# Nanobody variants against a Pseudoxanthomonas acyl carrier protein

The site on this Pseudoxanthomonas acyl carrier protein posed a mixed chemical problem. Built largely from loops, it placed hydrophobic side chains beside aspartates and exposed backbone. A binder had to cover the greasy groups while leaving the polar ones with either water or a hydrogen-bonding partner.

Target sequence: MPQKQQIKEFILQNFLFSDDPSAVGDQDSLIQGGIIDSTGIHELVFFLEDAFKLQIAAEEMTPANFDTIQTVDAFVSRKLAVAV

Starting binder, a 122-residue nanobody (VHH): DVQLVESGGGLVQPGGSLRLSCAASGFTSSIISMGWFRQAPGKEREFIGAINLKSGRLFYAVSVKGRFTISRDNSKNTLYLQMNSLRPEDTAVYYCAAVVRNPERRRIKIYWGQGTLVTVSS

In silico complex, binder last:
């Protein structure tokens, strides 16, 4: 399952307006530069909950969990390990 | 590192048209995409549309589909927003934005222009 690829494609299309995987690095900060603000975190959380059948608590909606593609992927993996 | 200057705003009657321009300067080769946003008084900033500078793919918000068109000049340094069939609810400050990747800082950053006011009123 290409979990990280699915997350990356969502971010590319909805925040960067791109379909080129090389346009963003997996460790590039998305929050420091203003690409994902508080509204953007909610949009990303809605996508993650729907795509991966997760429930994400309000206290988990932090920049630390969502600053990069890599940290978002790691967060989703942690949520799925508990659910499975 | 990227500067954006919007122009073309002004007062227009309902049903009229305006064309906004956004001139980009600075390190423009690092721009991934450019787009338009607007903010009406007391409201959150609303996405209007964007273009990917490599592929030319266009993205539009549902609220403006069919009335607004994004285009560029051949130099790819100027972004346009053609606004047709304008309504009073289109009254807002219109902002140009550029999404730039900085691989040296491992960062994606959005740059904003100063905004240009569009007023649609009789």
């Amino acid at each position: 399952m290409p979990q990280k690829q699915q997350i990356k494609e969502f971010i590319l299309q909805n925040f960067l307006f791109s379909d080129d995987p090389s346009a963003v690095g997996d460790q590039d900060s998305l929050i420091q530069g203003g690409i994902i603000d508080s509204t953007g975190i909610h949009e990303l959380v809605f996508f993650l909950e729907d795509a991966f059948k997760l429930q994400i608590a309000a206290e988990e909606m932090t920049p630390a969990n969502f600053d990069t593609i890599q940290t978002v992927d790691a967060f989703v993996s942690r949520k799925l390990a508990v659910a499975v | 590192d990227v500067q954006l200057v919007e122009s073309g705003g002004g007062l227009v009657q309902p049903g009229g048209s305006l064309r906004l321009s956004c001139a980009a300067s600075g390190f423009t080769s690092s721009i991934i995409s450019m787009g338009w946003f607007r903010q009406a008084p007391g409201k959150e900033r609303e996405f209007i549309g964007a273009i990917n500078l490599k592929s030319g793919r266009l993205f539009y918000a549902v609220s403006v589909k069919g009335r607004f068109t994004i285009s560029r000049d051949n130099s790819k340094n100027t972004l346009y927003l053609q606004m047709n069939s304008l309504r009073p609810e289109d009254t807002a400050v219109y902002y140009c934005a550029a999404v730039v990747r900085n691989p040296e800082r491992r960062r994606i950053k959005i740059y904003w222009g100063q905004g240009t006011l569009v007023t649609v009123s009789s």

All structures and binding effects were computed rather than measured, and may be mistaken. Residues are numbered sequentially along each chain, not by an antibody scheme. Each variant was compared with the working design, the best one up to that point.

## Ser33→Asp

Binder Ser33, in CDR1, hydrogen-bonded to the backbone of target Leu16. By the model's reckoning, the Ser33→Asp variant was a far weaker binder than the starting design. It could not be placed reliably on the target. A carboxylate probably suited this spot poorly, being costly to bury and unable to donate a hydrogen bond.

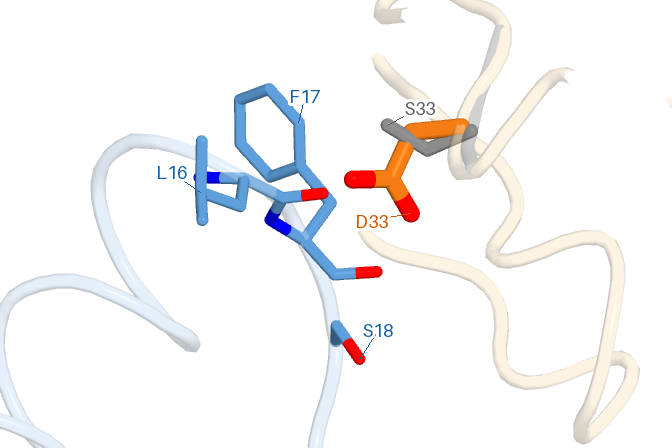
Ser33→Asp laid onto the earlier design's pose near target Leu16, Phe17 and Ser18, with the old side chain gray, the new one orange and target residues blue. Throughout, dashed lines are the polar contacts of just the one model drawn; the text counts only contacts that most of the models share.

## Ile110→Phe

In CDR3, Ile110 rested against target Gly34 and Ile35 and shared a backbone hydrogen bond with Gly33. All told, the Ile110→Phe variant was predicted to bind more weakly. Phenylalanine kept the bond and the Ile35 contact but lost Gly34, and binder Arg57 lost its salt bridge to target Asp19. A flat ring may have followed this glycine loop less closely.

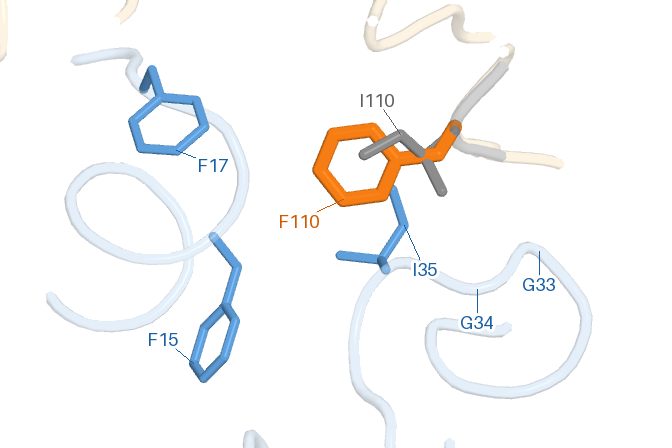
Ile110→Phe beside target Gly33, Gly34 and Ile35.

## Ile108→Trp

Ile108 of CDR3 sat among target Leu16, Val24 and Ile35, its backbone hydrogen-bonded to that of Ser29. With Ile108→Trp on the binder, computed affinity fell far below that of the working design. No dependable complex emerged, but the indole was plausibly too large for this hydrophobic patch.

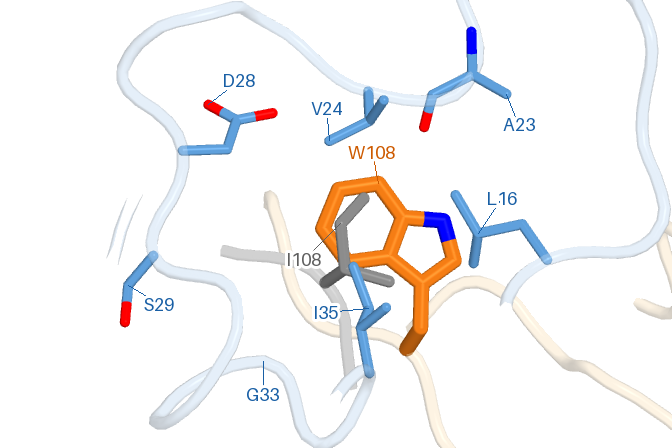
Ile108→Trp with target Leu16, Val24, Ser29 and Ile35.

## Ala50→Val

Ala50 of CDR2 lay against target Phe17, as did binder Phe47 and Phe59. For the modelled complex, Ala50→Val was a strongly affinity-reducing change. The binding geometry was left uncertain. Valine's extra methyl groups probably took space that the target's ring needed.

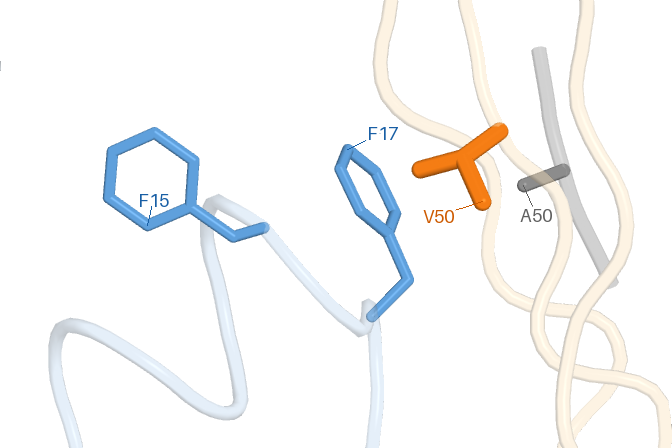
Ala50→Val near target Phe15 and Phe17.

## Val99→Leu

Val99, early in CDR3, touched target Leu16 and Ile35. Val99→Leu amounted to a large downgrade in predicted binding, with no trustworthy structure to inspect. Since both residues are hydrophobic, shape was the likelier cause: leucine branches farther from the backbone and may have crowded its neighbors.

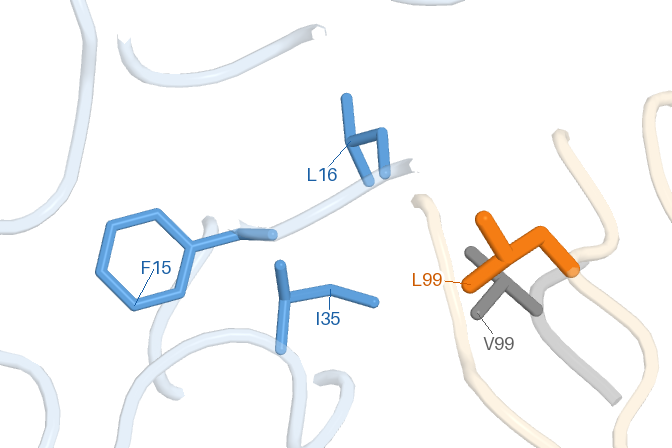
Val99→Leu with target Phe15, Leu16 and Ile35.

## Asn52→Trp

Asn52 of CDR2 hydrogen-bonded to target Ser18 and the backbone of Phe17. The model rated the Asn52→Trp variant a much weaker binder than the working design. Its placement was unresolved, though a bulky ring seemed unlikely to fit where a small amide had met the target loop.

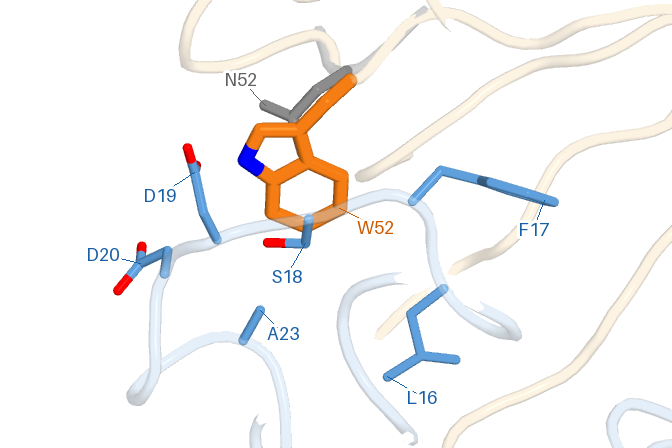
Asn52→Trp superimposed on the earlier design's pose, near target Phe17, Ser18 and Asp19.

## Asn52→Asp

The same asparagine, bonded to target Ser18 and the Phe17 backbone, was replaced by the similarly sized aspartate. Overall, the Asn52→Asp variant was expected to bind more strongly, and it became the working design.

Asp52 nestled against target Ser18 and hydrogen-bonded to it and to the Asp19 backbone. Binder Ser55 gained a hydrogen bond to Asp19, and binder Phe59 reached Ser18. A better-seated CDR2 may have outweighed the costs, which were a like charge close to Asp19 and the loss of binder Arg57's salt bridge.

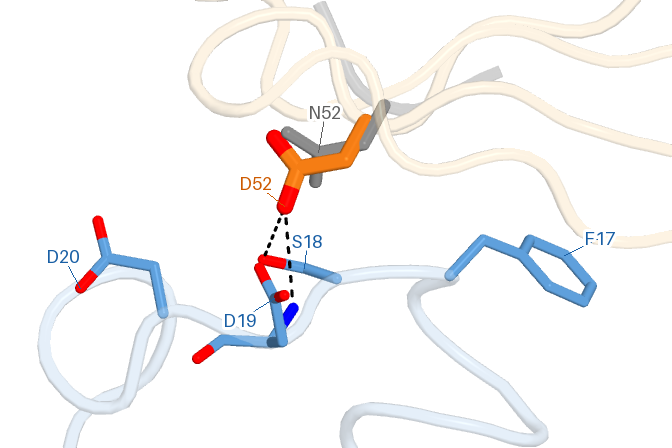
Asn52→Asp beside target Phe17, Ser18, Asp19 and Asp20.

## Asp52→Ser

Binder Asp52 held target Ser18 and the Asp19 backbone, close to the latter's negative charge. With Asp52→Ser, predicted affinity roughly matched the working design, which kept aspartate. Serine only grazed the loop. Relief of repulsion may have offset the lost bonds, suggesting that a compact polar residue mattered more here than charge.

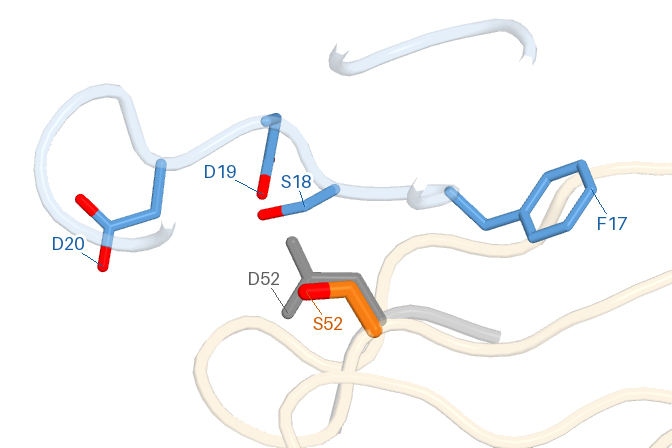
Asp52→Ser with target Phe17, Ser18 and Asp19.

## Ile32→Val, Ile51→Val and Ile110→Gly

Ile32 of CDR1 touched target Ala23, Ile51 of CDR2 scarcely reached target Phe17, and Ile110 of CDR3 covered target Gly34 and Ile35. In the computed complex, shortening all three was an affinity-reducing change. The valines behaved like their predecessors, while Gly110 retained only the backbone bond to target Gly33. Lost packing there was the likeliest cause, although it was not isolated.

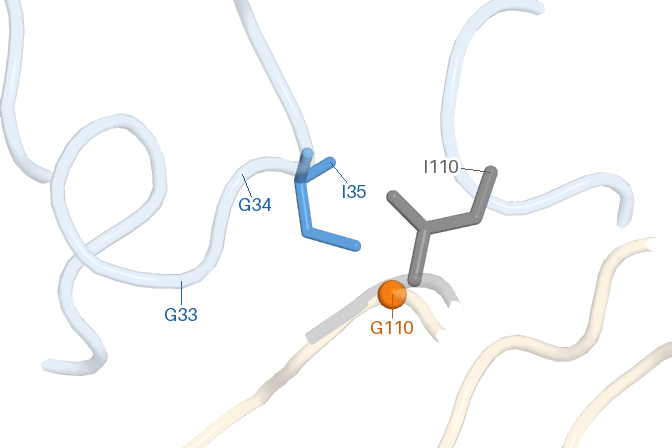
Ile110→Gly beside target Gly33, Gly34 and Ile35.

## Arg57→Lys

Arg57 of CDR2 now leaned on target Asp19 without a salt bridge. Arg57→Lys counted as about neutral for predicted binding and was not carried forward. Lysine made the same contact, and binder Ile108 picked up target Leu30. Either long, positive side chain apparently served.

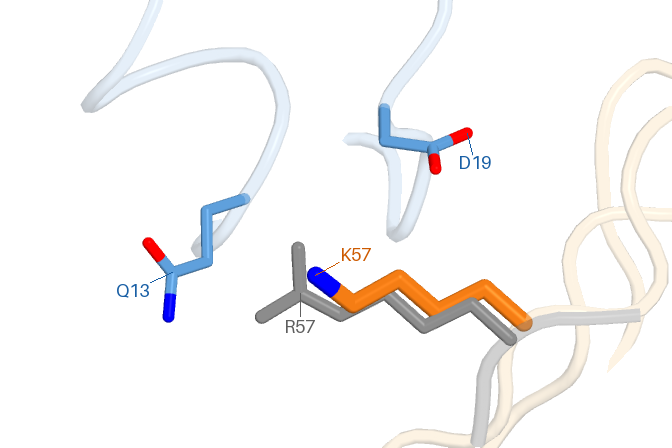
Arg57→Lys near target Gln13 and Asp19.

## Ser33→His

In the working design, binder Ser33 touched target Phe17 as well as bonding to the Leu16 backbone. By the model's estimate, the Ser33→His variant was a far weaker binder. No reliable arrangement was found. Together with the aspartate result, this suggested room for little more than serine's hydroxyl.

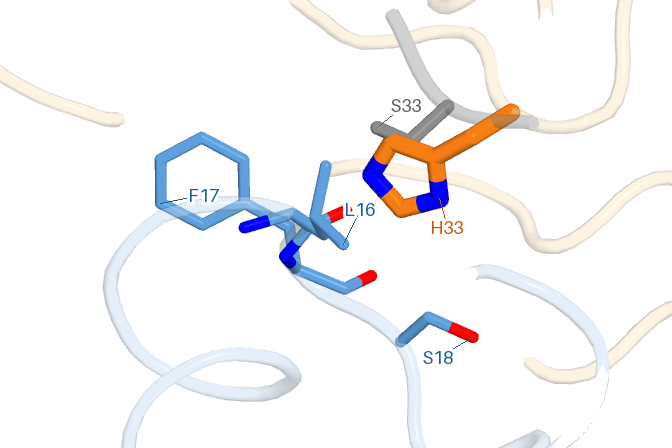
Ser33→His with target Leu16, Phe17 and Ser18.

## Asp52→Ser, Arg101→Leu and Ile108→Glu

Binder Asp52 engaged target Ser18 and Asp19. Arg101 of CDR3 formed a salt bridge with target Asp28, bonded to the Ser22 backbone and lay across Ala23 and Val24. Binder Ile108 contacted target Leu16, Val24, Asp28 and Ile35.

Taken together, the three replacements were predicted to weaken binding greatly, and the new contacts could not be assigned. Ser52 had been tolerated alone, so suspicion fell on losing arginine's polar contacts, on putting glutamate in a hydrophobic patch beside an aspartate, or on both.

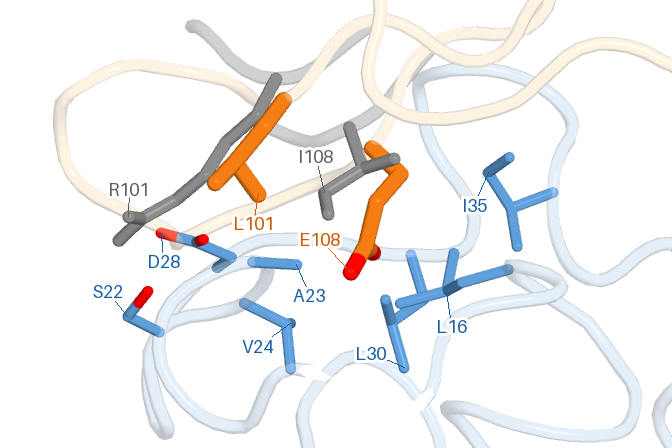
Ile108→Glu and Arg101→Leu laid onto the earlier design's pose, near target Leu16, Ser22, Val24, Asp28 and Ile35.

## Arg107→Ile

Arg107 of CDR3 only brushed target Asp28 and Ser29. With Arg107→Ile on the binder, modelled affinity increased, and this variant became the working design. Isoleucine settled against target Gln32 and Gly33, while binder Ile108 gained target Leu30. A compact, branched side chain probably used a surface that the flexible arginine had missed, and may have steadied the extended backbone.

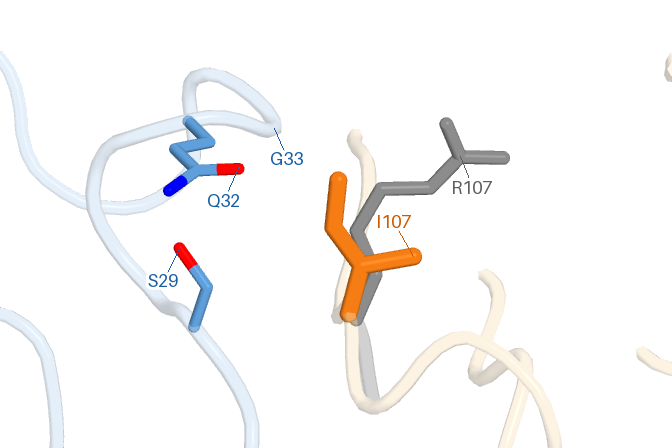
Arg107→Ile beside target Ser29, Gln32 and Gly33.

## Ile107→Phe

Binder Ile107 rested on target Gln32 and Gly33. For the predicted complex, Ile107→Phe was an affinity-lowering replacement. The ring gave up that packing and merely skimmed target Asp28 and Ser29, although binder Arg101 gained contact with target Ala23. Hydrophobicity alone seemed insufficient without the matching shape.

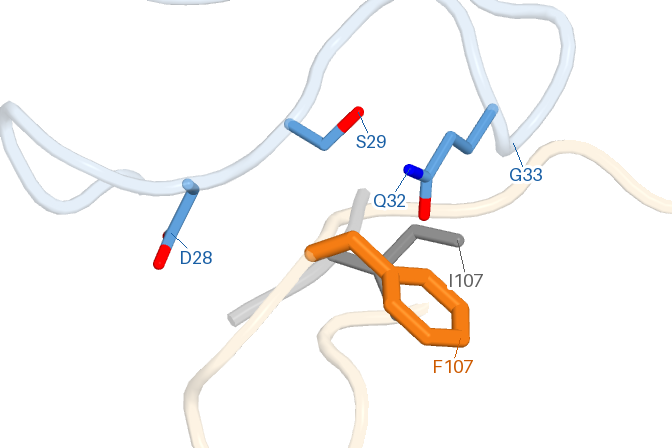
Ile107→Phe with target Asp28, Ser29, Gln32 and Gly33.

## Ile32→Glu

Binder Ile32 made a nonpolar contact with target Ala23. Ile32→Glu came out as a downgrade to computed binding. Glutamate still reached Ala23 but brought its charge near target Asp20, and binder Ile108 lost touch with target Asp28. Repulsion between the carboxylates was a reasonable explanation.

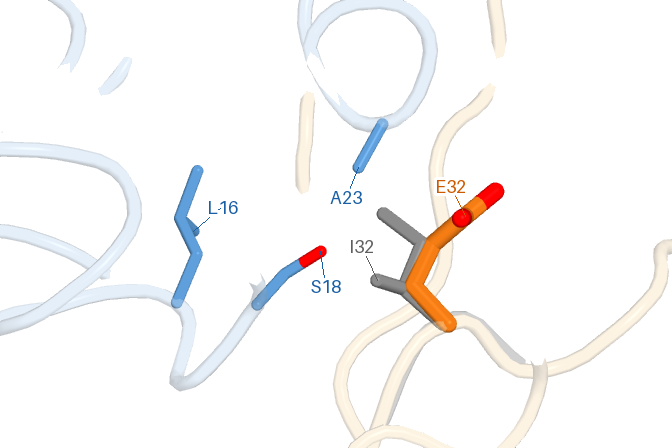
Ile32→Glu near target Leu16, Ser18 and Ala23.

## Ser55→Gln, Arg101→Val and Lys109→Arg

Ser55 of CDR2 by now hardly met target Asp19. In CDR3, Arg101 engaged target Ser22, Val24 and Asp28, and Lys109 lay on target Gly33. The model judged the triple variant a weaker binder than the working design.

Gln55 and Arg109 changed little, but Val101 lost the salt bridge and hydrogen bond and only grazed target Ala23. Binder Ile32 and Ile108 also lost target Ala23 and Leu30, respectively. The contacts pointed to position 101, though it was never changed alone.

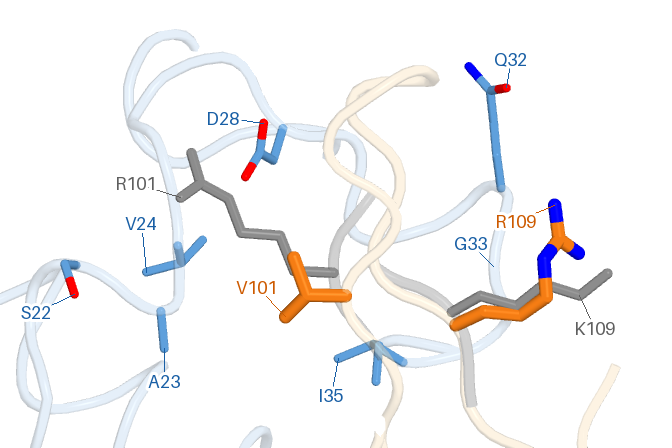
Arg101→Val and Lys109→Arg with target Ser22, Ala23, Val24, Asp28 and Gly33.

## Ala50→Arg

The methyl group of binder Ala50 still met target Phe17. On balance, the Ala50→Arg variant was expected to bind far more weakly. Arginine touched Phe17 and bonded to its backbone, and binder Val99 reached that residue too. However, binder Phe59 lost target Phe17 and Ser18, and binder Ile108 lost target Leu30. As with valine, added bulk probably disturbed the fit around the ring.

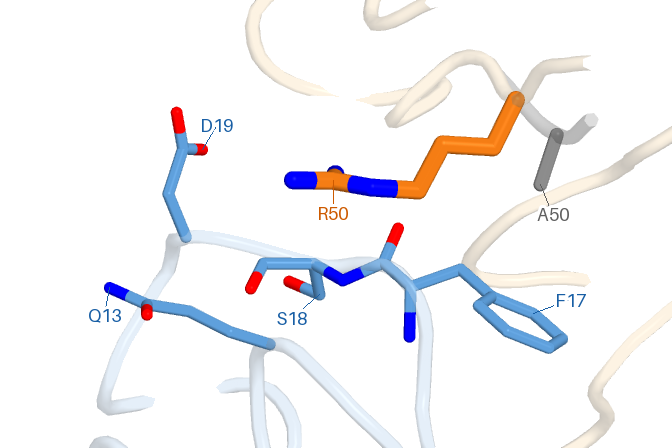
Ala50→Arg near target Gln13, Phe17, Ser18 and Asp19.

## Val99→Ile, Arg106→Asn and Ile108→Val

Within CDR3, Val99 now packed only against target Ile35, Arg106 bonded to target Gln27 and the Ser29 backbone, and Ile108 contacted target Leu16, Val24, Asp28, Leu30 and Ile35. With all three replacements on the binder, predicted affinity rose, and they were carried into the working design.

Ile99 spanned target Leu16, Phe17 and Ile35. Val108 gave up only Leu16, and Asn106 kept the backbone bond while losing Gln27. Growth at 99 may have complemented shrinkage at 108, and isoleucine, unlike leucine, preserved valine's branching at the β-carbon. No replacement could be credited individually.

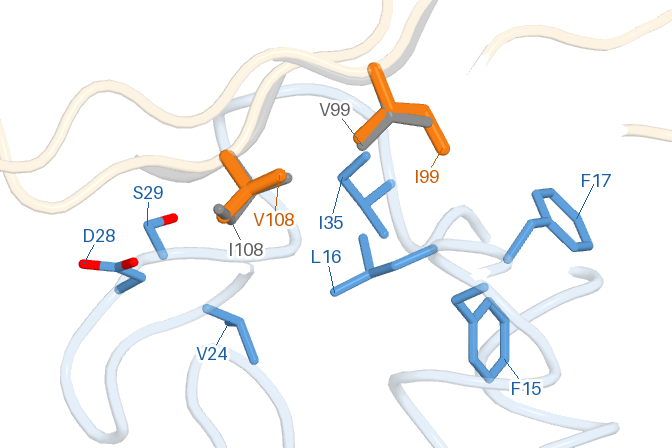
Ile108→Val and Val99→Ile among target Leu16, Phe17, Val24 and Ile35.

## Ile107→Tyr, Val108→Leu and Lys109→Trp

Binder Ile107 touched target Gln32 and, like binder Lys109, target Gly33. Between them, Val108 met target Val24, Asp28, Leu30 and Ile35 and bonded to the Ser29 backbone. In the modelled complex, enlarging all three reduced affinity.

Tyr107 hydrogen-bonded to Gln32 and traded Gly33 for Ser29, while Trp109 stayed on Gly33. Leu108 reached target Leu16 but lost Asp28, Leu30 and the backbone bond. The combined bulk may have shifted this strand away from its partner loop.

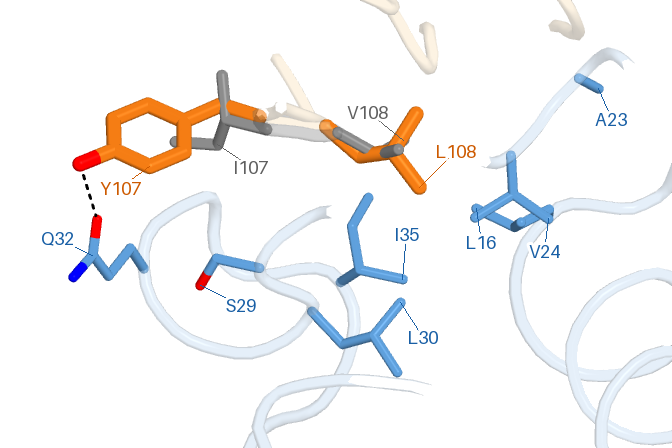
Val108→Leu and Ile107→Tyr with target Leu16, Val24, Ser29, Gln32 and Ile35.

## The resulting design

The best design overall carried Asn52→Asp, Val99→Ile, Arg106→Asn, Arg107→Ile and Ile108→Val. It was predicted to bind far better than the start, with a confidently modelled interface.

Final sequence: DVQLVESGGGLVQPGGSLRLSCAASGFTSSIISMGWFRQAPGKEREFIGAIDLKSGRLFYAVSVKGRFTISRDNSKNTLYLQMNSLRPEDTAVYYCAAIVRNPERNIVKIYWGQGTLVTVSS

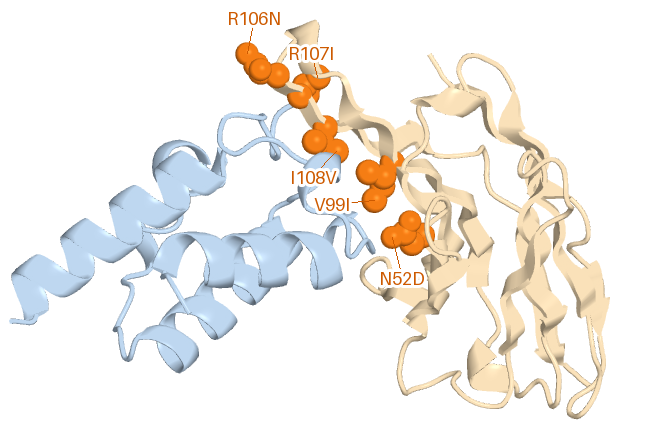
The whole final complex, with the target pale blue, the binder pale orange and side chains that differ from the start as orange spheres.

## What this target wants from a binder

The predictions favored a close fit around target Phe17, with small binder residues at Ser33 and Ala50 and aromatic walls from Phe37, Phe47 and Phe59. Along the neighboring acidic loop, they favored aspartate or serine at binder position 52, with arginine or lysine at 57 facing target Asp19. Binder Lys54, never varied, paired with target Asp20.

In CDR3, they favored β-branched aliphatic side chains at 99, 107, 108 and 110, along with backbone hydrogen bonds to target Ser29 and Gly33. Binder Arg101 appeared worth keeping for its salt bridge to target Asp28, although the evidence came only from combined replacements.

They argued against enlarging binder positions 33 and 50, against leucine at 99, and against aromatic rings at 52, 107, 108 or 110. Acidic side chains were disfavored at 32 and 33, and probably at 108.